How do you cover a patch of mostly small, greasy side chains without stranding the polar groups around it? That was the problem posed by this site on a GGDEF domain-containing protein from Geodermatophilaceae.

The target sequence: MTTLLDGPPVSAPHRESDTDAVTLLPGRAALLDHLTLRTPAAGLVLVGLVPHGSPIGAGMLLAVSDSLEGALMPGEWLARSGAAEFAVVTDADLDDAAARLLGRAGVPAVAGLSPLTPARPAAEVLRLAGLGLAIARLGGEGHAVRYR

The starting design, an 87-residue minibinder: MKYTKSEKRFIRNVKRYIEKLKRKYPKSGEKEKKIKYLEQFALELIDDFGDEKKGIKLFLEVLGEEKLGELILERLDEFLKELEKEQ

On the target, a loop supplied Ala21, Val22, Thr23 and Leu24, while a helical stretch supplied Ala58, Gly59, Leu62 and the acidic Asp66 and Glu69. The binder faced them with its first two helices. Every structure and binding outcome here was computed, and none was measured. Each candidate was built on the baseline, the best design up to that point, and compared with it.

## Candidate 1: Y37L and E44K

This variant's predicted engagement with the target faded sharply. In the starting binder, Tyr37 lay against the target's Thr19, Ala21 and Leu24, and Glu44 only grazed Val22 and Ala58. Trimming the ring and reversing the charge left no reliable pose, so neither substitution could be singled out. Both were dropped.

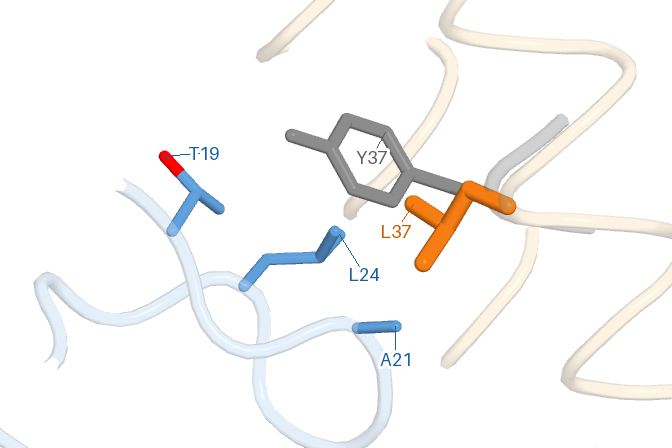
Y37L overlaid on the earlier pose near target Thr19, Ala21 and Leu24, with the old side chain gray, the new one orange and the target's residues blue. Dashes in these pictures mark polar contacts in a single prediction; only those that persist from model to model count as bonds in the text.

## Candidate 2: R16Y and L45R

Here the computed strength of binding shrank greatly, and the binder could not be placed with confidence. Its Arg16 had rested on the target's Leu62 and Ala63 and formed a salt bridge with Asp66. Its Leu45 had skimmed Ala58 and Gly59, which offered no counter-charge for an arginine. The baseline stayed.

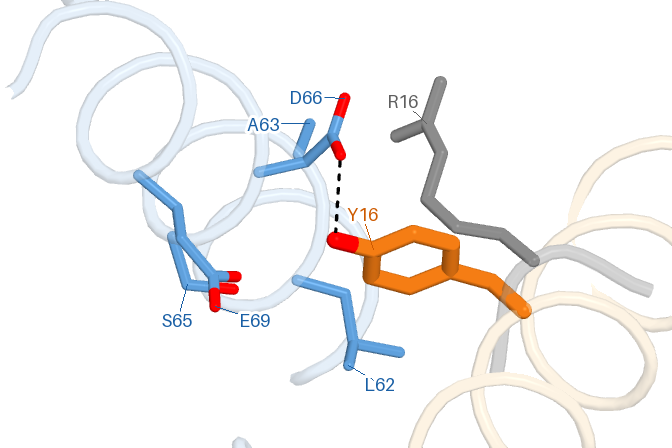
R16Y near target Leu62, Ala63, Ser65, Asp66 and Glu69.

## Candidate 3: R16L and Y37L

With this pair, predicted binding got better. The binder's Leu16 gave up the salt bridge but still touched the target's Leu62 and Asp66, while Leu37 kept Ala21 and Leu24 and let go of Thr19. Binder residues Asn13 and Lys20 also settled against target Leu62, though Lys20 left Thr23 and Leu24.

Closer nonpolar packing around Leu62 may have outweighed the lost charge pair, but the credit could not be divided. Both leucines entered the baseline, which cast suspicion on E44K in the first candidate.

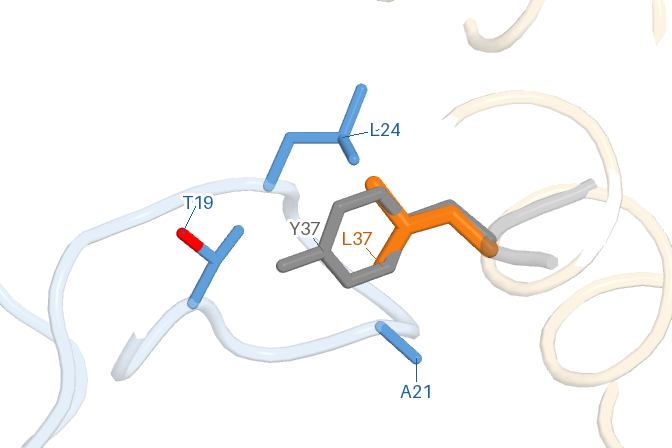
Y37L near target Thr19, Ala21 and Leu24, with the old binder overlaid on the new pose.

## Candidate 4: L16F and Q40N

This variant was predicted to bind worse. The binder's Phe16 touched the same target residues as leucine had, and the shorter Asn40 still reached Ala21. However, binder Asn13 and Lys20 came off the target's Leu62, and Lys20 lost its salt bridge to Asp66. The ring may have crowded its neighbors. Neither substitution was kept.

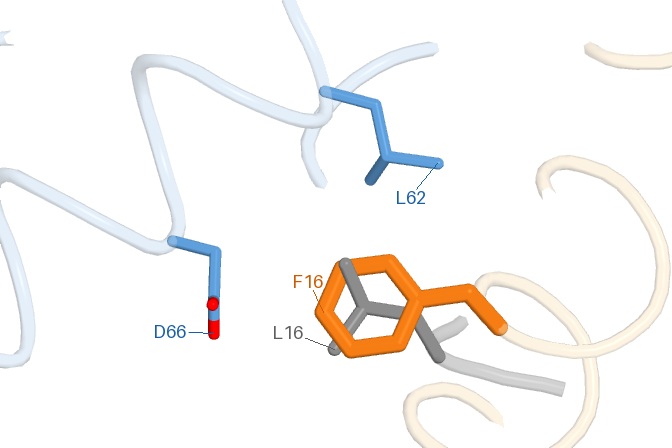
L16F beside target Leu62 and Asp66.

## Candidate 5: E30D and G64A

Modelled engagement with the target intensified greatly. Neither binder position touched the target steadily before or after, so contacts did not explain the gain. Position 30 sat in a loop and position 64 in the third helix. Alanine generally suits a helix better than glycine, and aspartate often suits turns, so a steadier fold was one possibility. Both joined the baseline.

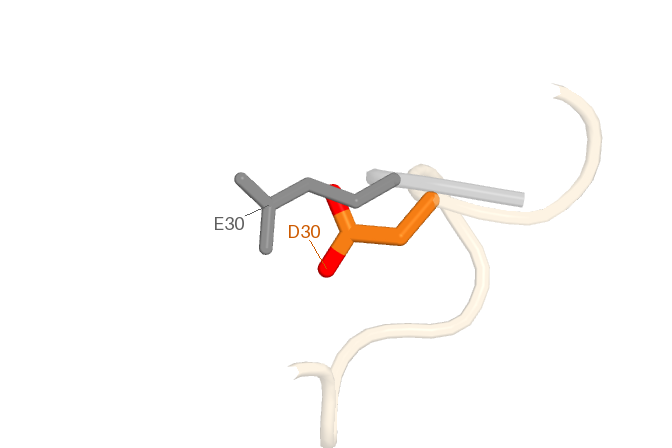
E30D, with no target residue close enough to be drawn.

## Candidate 6: K36Y and F41G

The predicted strength of binding fell steeply. The binder's Phe41 had spanned the target's Val22 and Leu62, linking the loop and helix sides of the site, whereas glycine scarcely reached Ala21. Tyr36 made a new contact with target Val10, but the pose shifted and binder Lys20 lost Asp66. Removing the ring probably hollowed out the interface, and the pair was discarded.

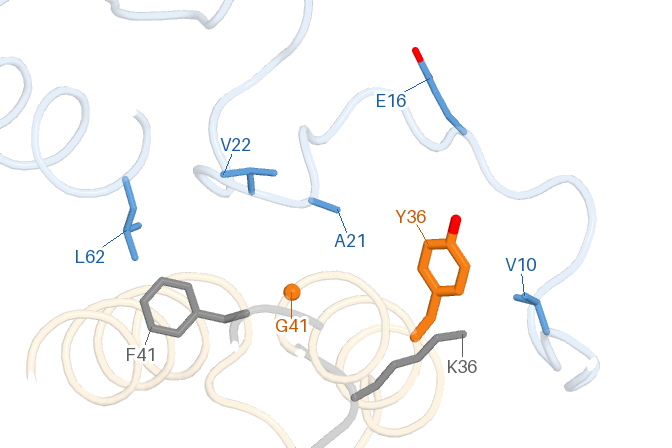
F41G and K36Y with target Val10, Glu16, Ala21, Val22 and Leu62.

## Candidate 7: L21Y and E44I

Binding got much worse in the prediction. The binder's Tyr21 kept leucine's contact with target Leu24, and Ile44 added Ala12 and Pro13 to the Val22 contact that glutamate had made. Meanwhile, binder Asn13 and Leu16 both lost the target's Leu62. New contacts at the edge apparently could not repay that loss, so the baseline held.

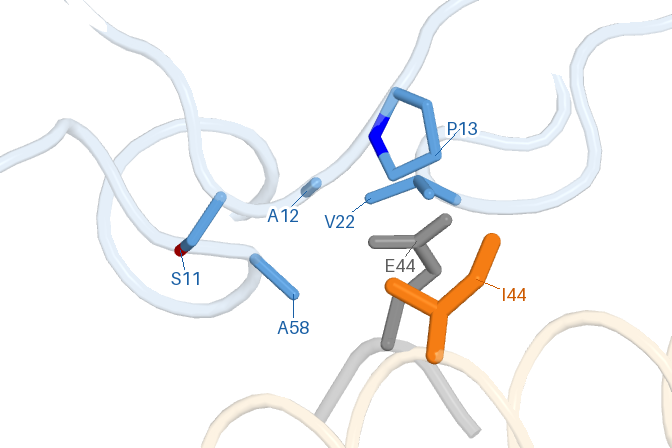
E44I among target Ser11, Ala12, Pro13, Val22 and Ala58.

## Candidate 8: L21V and L45V

This variant was expected to bind worse. The binder's Val21 still met target Leu24, but Val45 only brushed Ala58, where leucine had made firm contact. Valine is shorter and less comfortable in a helix, so either reach or helix stability could have been the cost. Both leucines stayed.

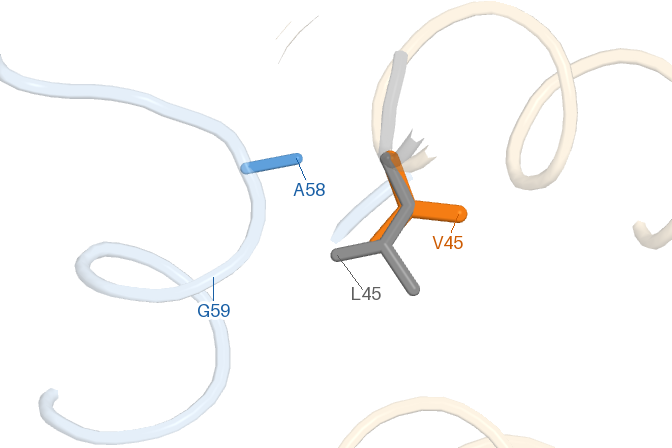
L45V near target Ala58 and Gly59.

## Candidate 9: N13L and L16Y

Predicted engagement faded markedly. Locally, the binder gained: Leu13 added the target's Gly59 to its Leu62 contact, and Tyr16 added a hydrogen bond to Asp66. Yet binder Lys20 stopped packing against Leu62 and Asp66, and Phe41 lost Val22. As with phenylalanine, a ring at position 16 may have disturbed the surrounding fit. The pair was set aside.

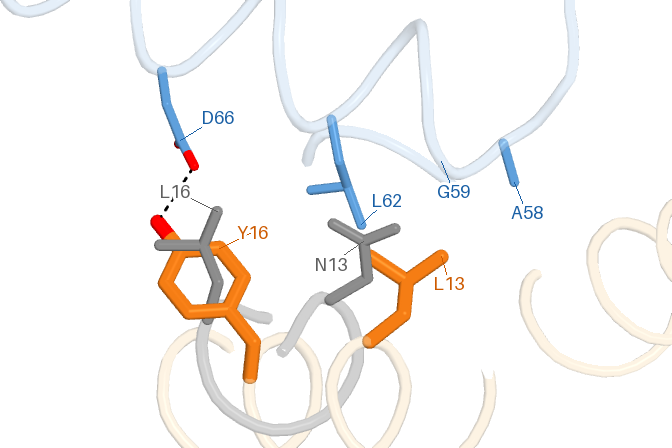
L16Y and N13L with target Ala58, Gly59, Leu62 and Asp66.

## Candidate 10: K20N and Q40I

The computed strength of binding dropped a long way. The binder's Lys20 had laid its chain along target Leu62 and paired its charge with both Asp66 and Glu69. Short, neutral asparagine barely reached the surface, while Ile40 simply kept the Ala21 contact. Binder Arg23 picked up a salt bridge to Glu69, but this seemed a poor replacement for the lysine. Neither change was kept.

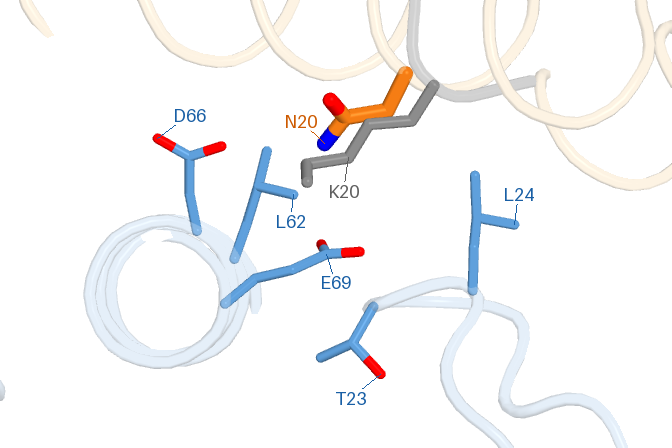
K20N near target Thr23, Leu24, Leu62, Asp66 and Glu69.

## Candidate 11: E19R and E44K

With these two charge reversals, predicted binding got far worse. Binder position 19 made no steady target contact in either form, and Lys44 touched the target's Val22 just as glutamate had. Elsewhere, binder Asn13 and Lys20 slipped off Leu62, with Lys20 forming hydrogen bonds to Thr23 and Ser65. The substituted residues' own contacts did not explain this, and the baseline remained.

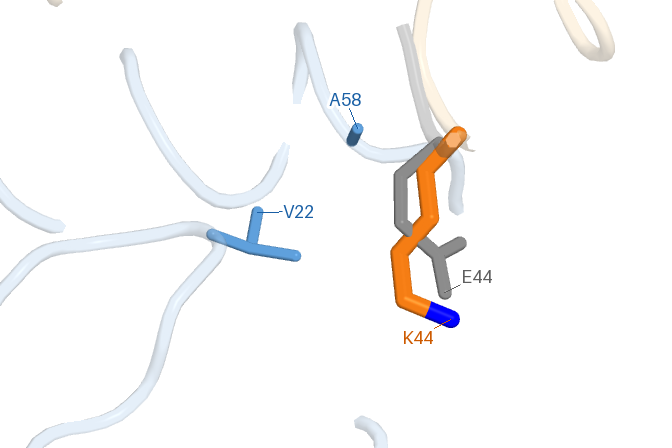
E44K near target Val22 and Ala58.

## Candidate 12: Y17F and E44F

This variant was modelled to bind much worse, and no trustworthy pose emerged. The binder's Tyr17 had touched the target's Ala21, Val22, Leu24 and Leu62 and hydrogen-bonded to the Ala21 backbone. Phenylalanine lacks the hydroxyl that presumably made that bond. A second ring also replaced binder Glu44 beside target Val22, so the hydroxyl's value was not isolated. Both were dropped.

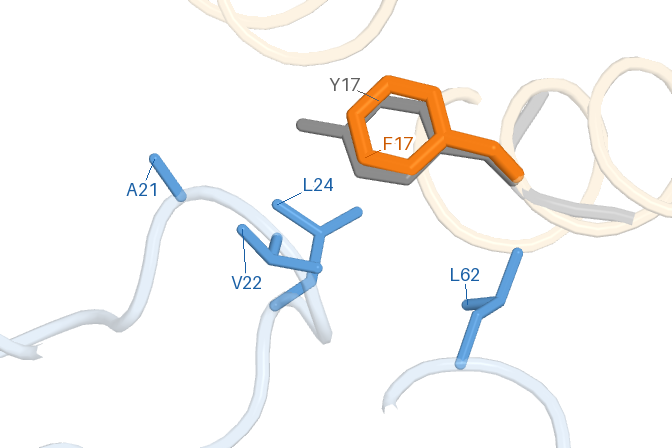
Y17F with target Ala21, Val22, Leu24 and Leu62.

## Candidate 13: K24R and L45F

Computed engagement weakened greatly. The binder's Lys24 had hydrogen-bonded to the backbone of target Leu24, whereas arginine lost that bond and only grazed Thr19. Phe45 extended leucine's Ala58 contact to Gly59. The lost backbone bond was a plausible cause, though the larger ring may also have fitted poorly. The baseline was unchanged.

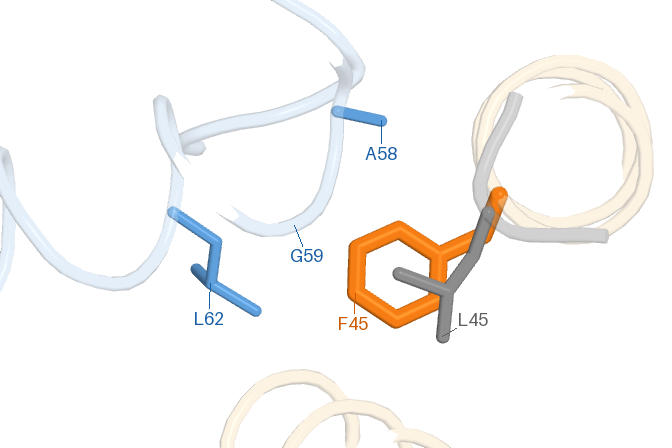
L45F near target Ala58, Gly59 and Leu62.

## Candidate 14: Y17W and K20E

The predicted strength of binding collapsed, leaving no dependable pose. Tryptophan put a bulkier ring where the binder's Tyr17 had nestled between the target's loop and Leu62. Glutamate put a negative charge where binder Lys20 had paired with target Asp66 and Glu69. Crowding, repulsion or both could have been responsible, and neither change went forward.

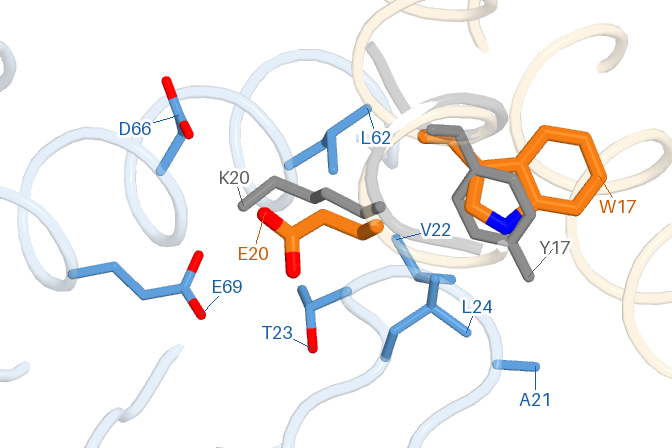
K20E and Y17W overlaid on the earlier pose, near target Ala21, Val22, Thr23, Leu24, Leu62, Asp66 and Glu69.

## Candidate 15: L37F and L45N

For this pair, modelled binding got much worse. The binder's Phe37 regained the target Thr19 contact that tyrosine once had, but polar Asn45 hardly touched Ala58. Binder Lys20 also lost its salt bridge to Asp66, and Lys24 its backbone hydrogen bond. The extra reach at position 37 seemingly could not offset these losses, so both leucines were retained.

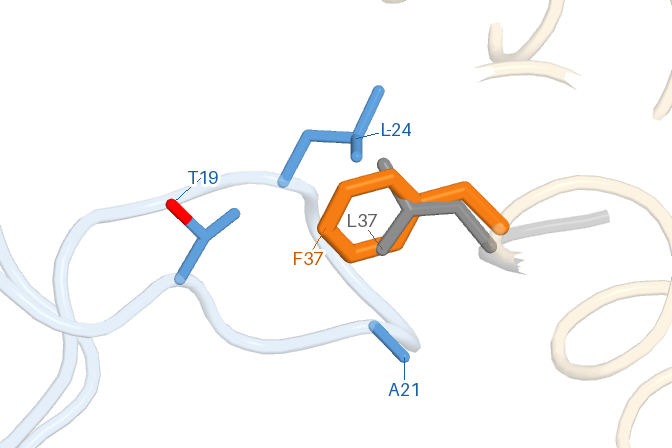
L37F against target Thr19, Ala21 and Leu24.

## Candidate 16: N13S and Q40E

This variant was predicted to bind far worse. The binder's Ser13 only skimmed target Gly59 and Leu62, where asparagine had rested on Leu62. Glu40 kept the Ala21 contact but brought a charge to that nonpolar spot, which may have added a penalty. Binder Asp48 also lost its hydrogen bond to the target's Gly59 backbone. The pair was rejected.

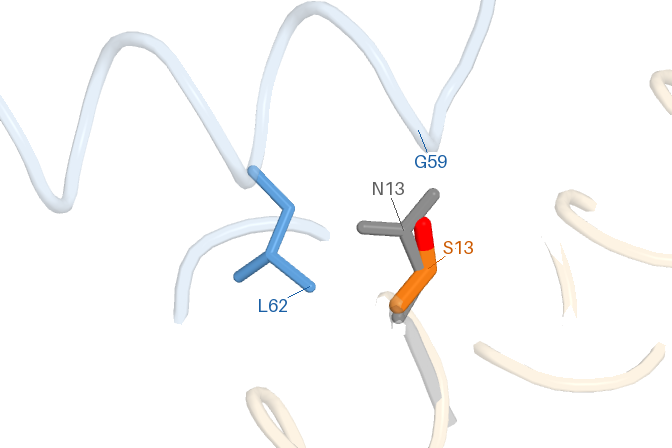
N13S near target Gly59 and Leu62.

## Candidate 17: L16F and L37F

Expected engagement faded severely, and the complex had no convincing pose. The binder's Leu16 had covered target Leu62 and Asp66, and its Leu37 had covered Ala21 and Leu24. Both replacements were still hydrophobic, which suggested that size and shape mattered at these positions. The baseline stood.

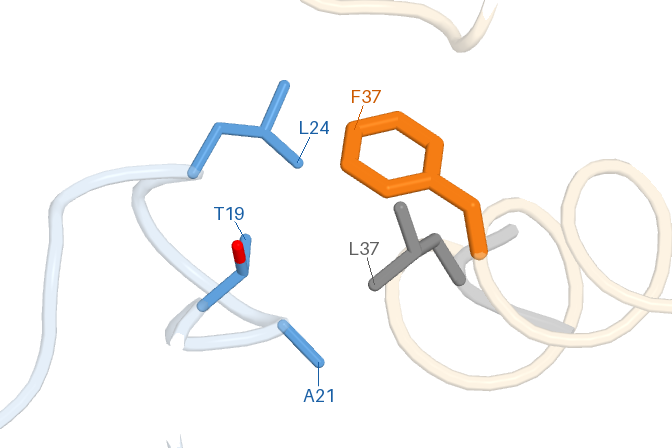
L37F overlaid on the earlier pose, near target Thr19, Ala21 and Leu24.

## Candidate 18: K20M and E44K

The computed strength of binding shrank substantially. The binder's Met20 preserved lysine's contact with target Leu62 but could form neither salt bridge. Lys44 still touched Val22, while binder Asn13 lost Leu62 and Leu45 lost Ala58. The result suggested that position 20 needed charge as well as length, although E44K had accompanied large losses before. Neither was kept.

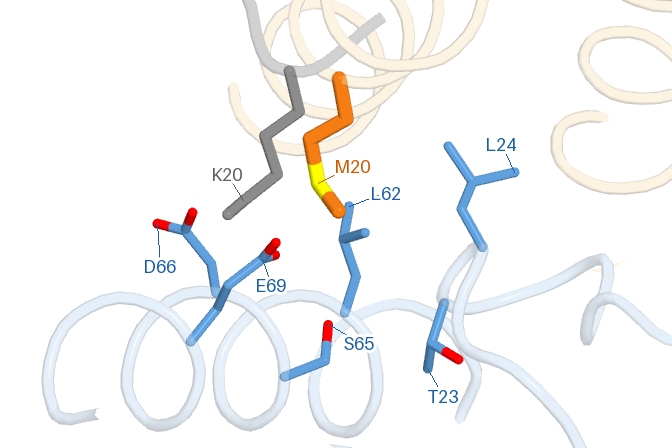
K20M with target Thr23, Leu24, Leu62, Ser65, Asp66 and Glu69.

## Candidate 19: N13S and G29S

With these two serines, predicted binding got worse. The binder's Ser13 again fell short of firm contact with target Leu62, and Asp48 moved its backbone hydrogen bond from target Gly59 to Ala58. Binder loop position 29 made no steady contact before or after. The repeated loss suggested that serine was too short at position 13, and the baseline was kept.

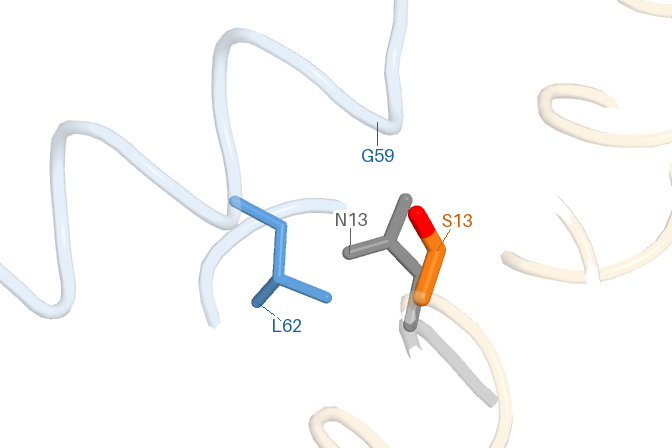
N13S beside target Gly59 and Leu62.

## What the predictions favor

The best design was candidate 5, carrying R16L, E30D, Y37L and G64A. Its modelled interface was confident, and it was predicted to bind far better than the start.

The final sequence: MKYTKSEKRFIRNVKLYIEKLKRKYPKSGDKEKKIKLLEQFALELIDDFGDEKKGIKLFLEVLAEEKLGELILERLDEFLKELEKEQ

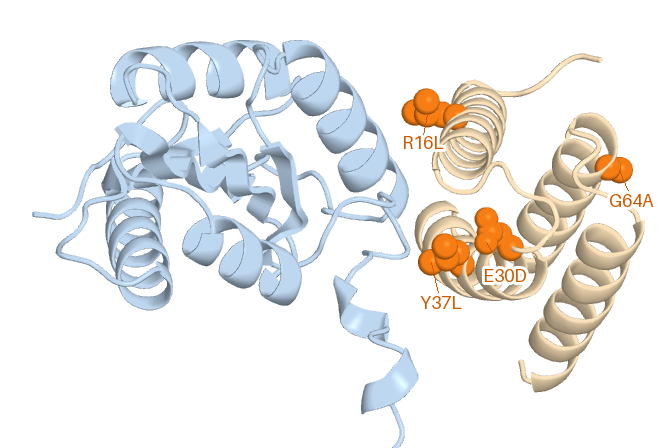
The final complex, with the target pale blue, the binder pale orange and the side chains that differ from the start as orange spheres.

Because substitutions came in pairs, the lessons for single positions are inferences. The predictions favor a compact nonpolar center over the target's Ala21, Val22, Leu24 and Leu62. The binder's Tyr17 and Phe41 supplied the rings spanning loop and helix, with leucines at 16, 21, 37 and 45 around them and Asn13 reaching Leu62.

Around that center, they favor a long, positive side chain at binder position 20, facing target Asp66 and Glu69, and hydrogen bonds from binder Tyr17, Lys24 and Asp48 to the target's backbone. Gln40 and Glu44 were best left alone. Away from the interface, Asp30 and Ala64 helped as a pair.

The changes to avoid, by these predictions, are rings in place of the binder's leucines, smaller side chains at 13, 41 or 45, lysine at 44, and any loss of the positive charge at 20. Extra contacts at the rim were no bargain when the packing around the target's Leu62 loosened.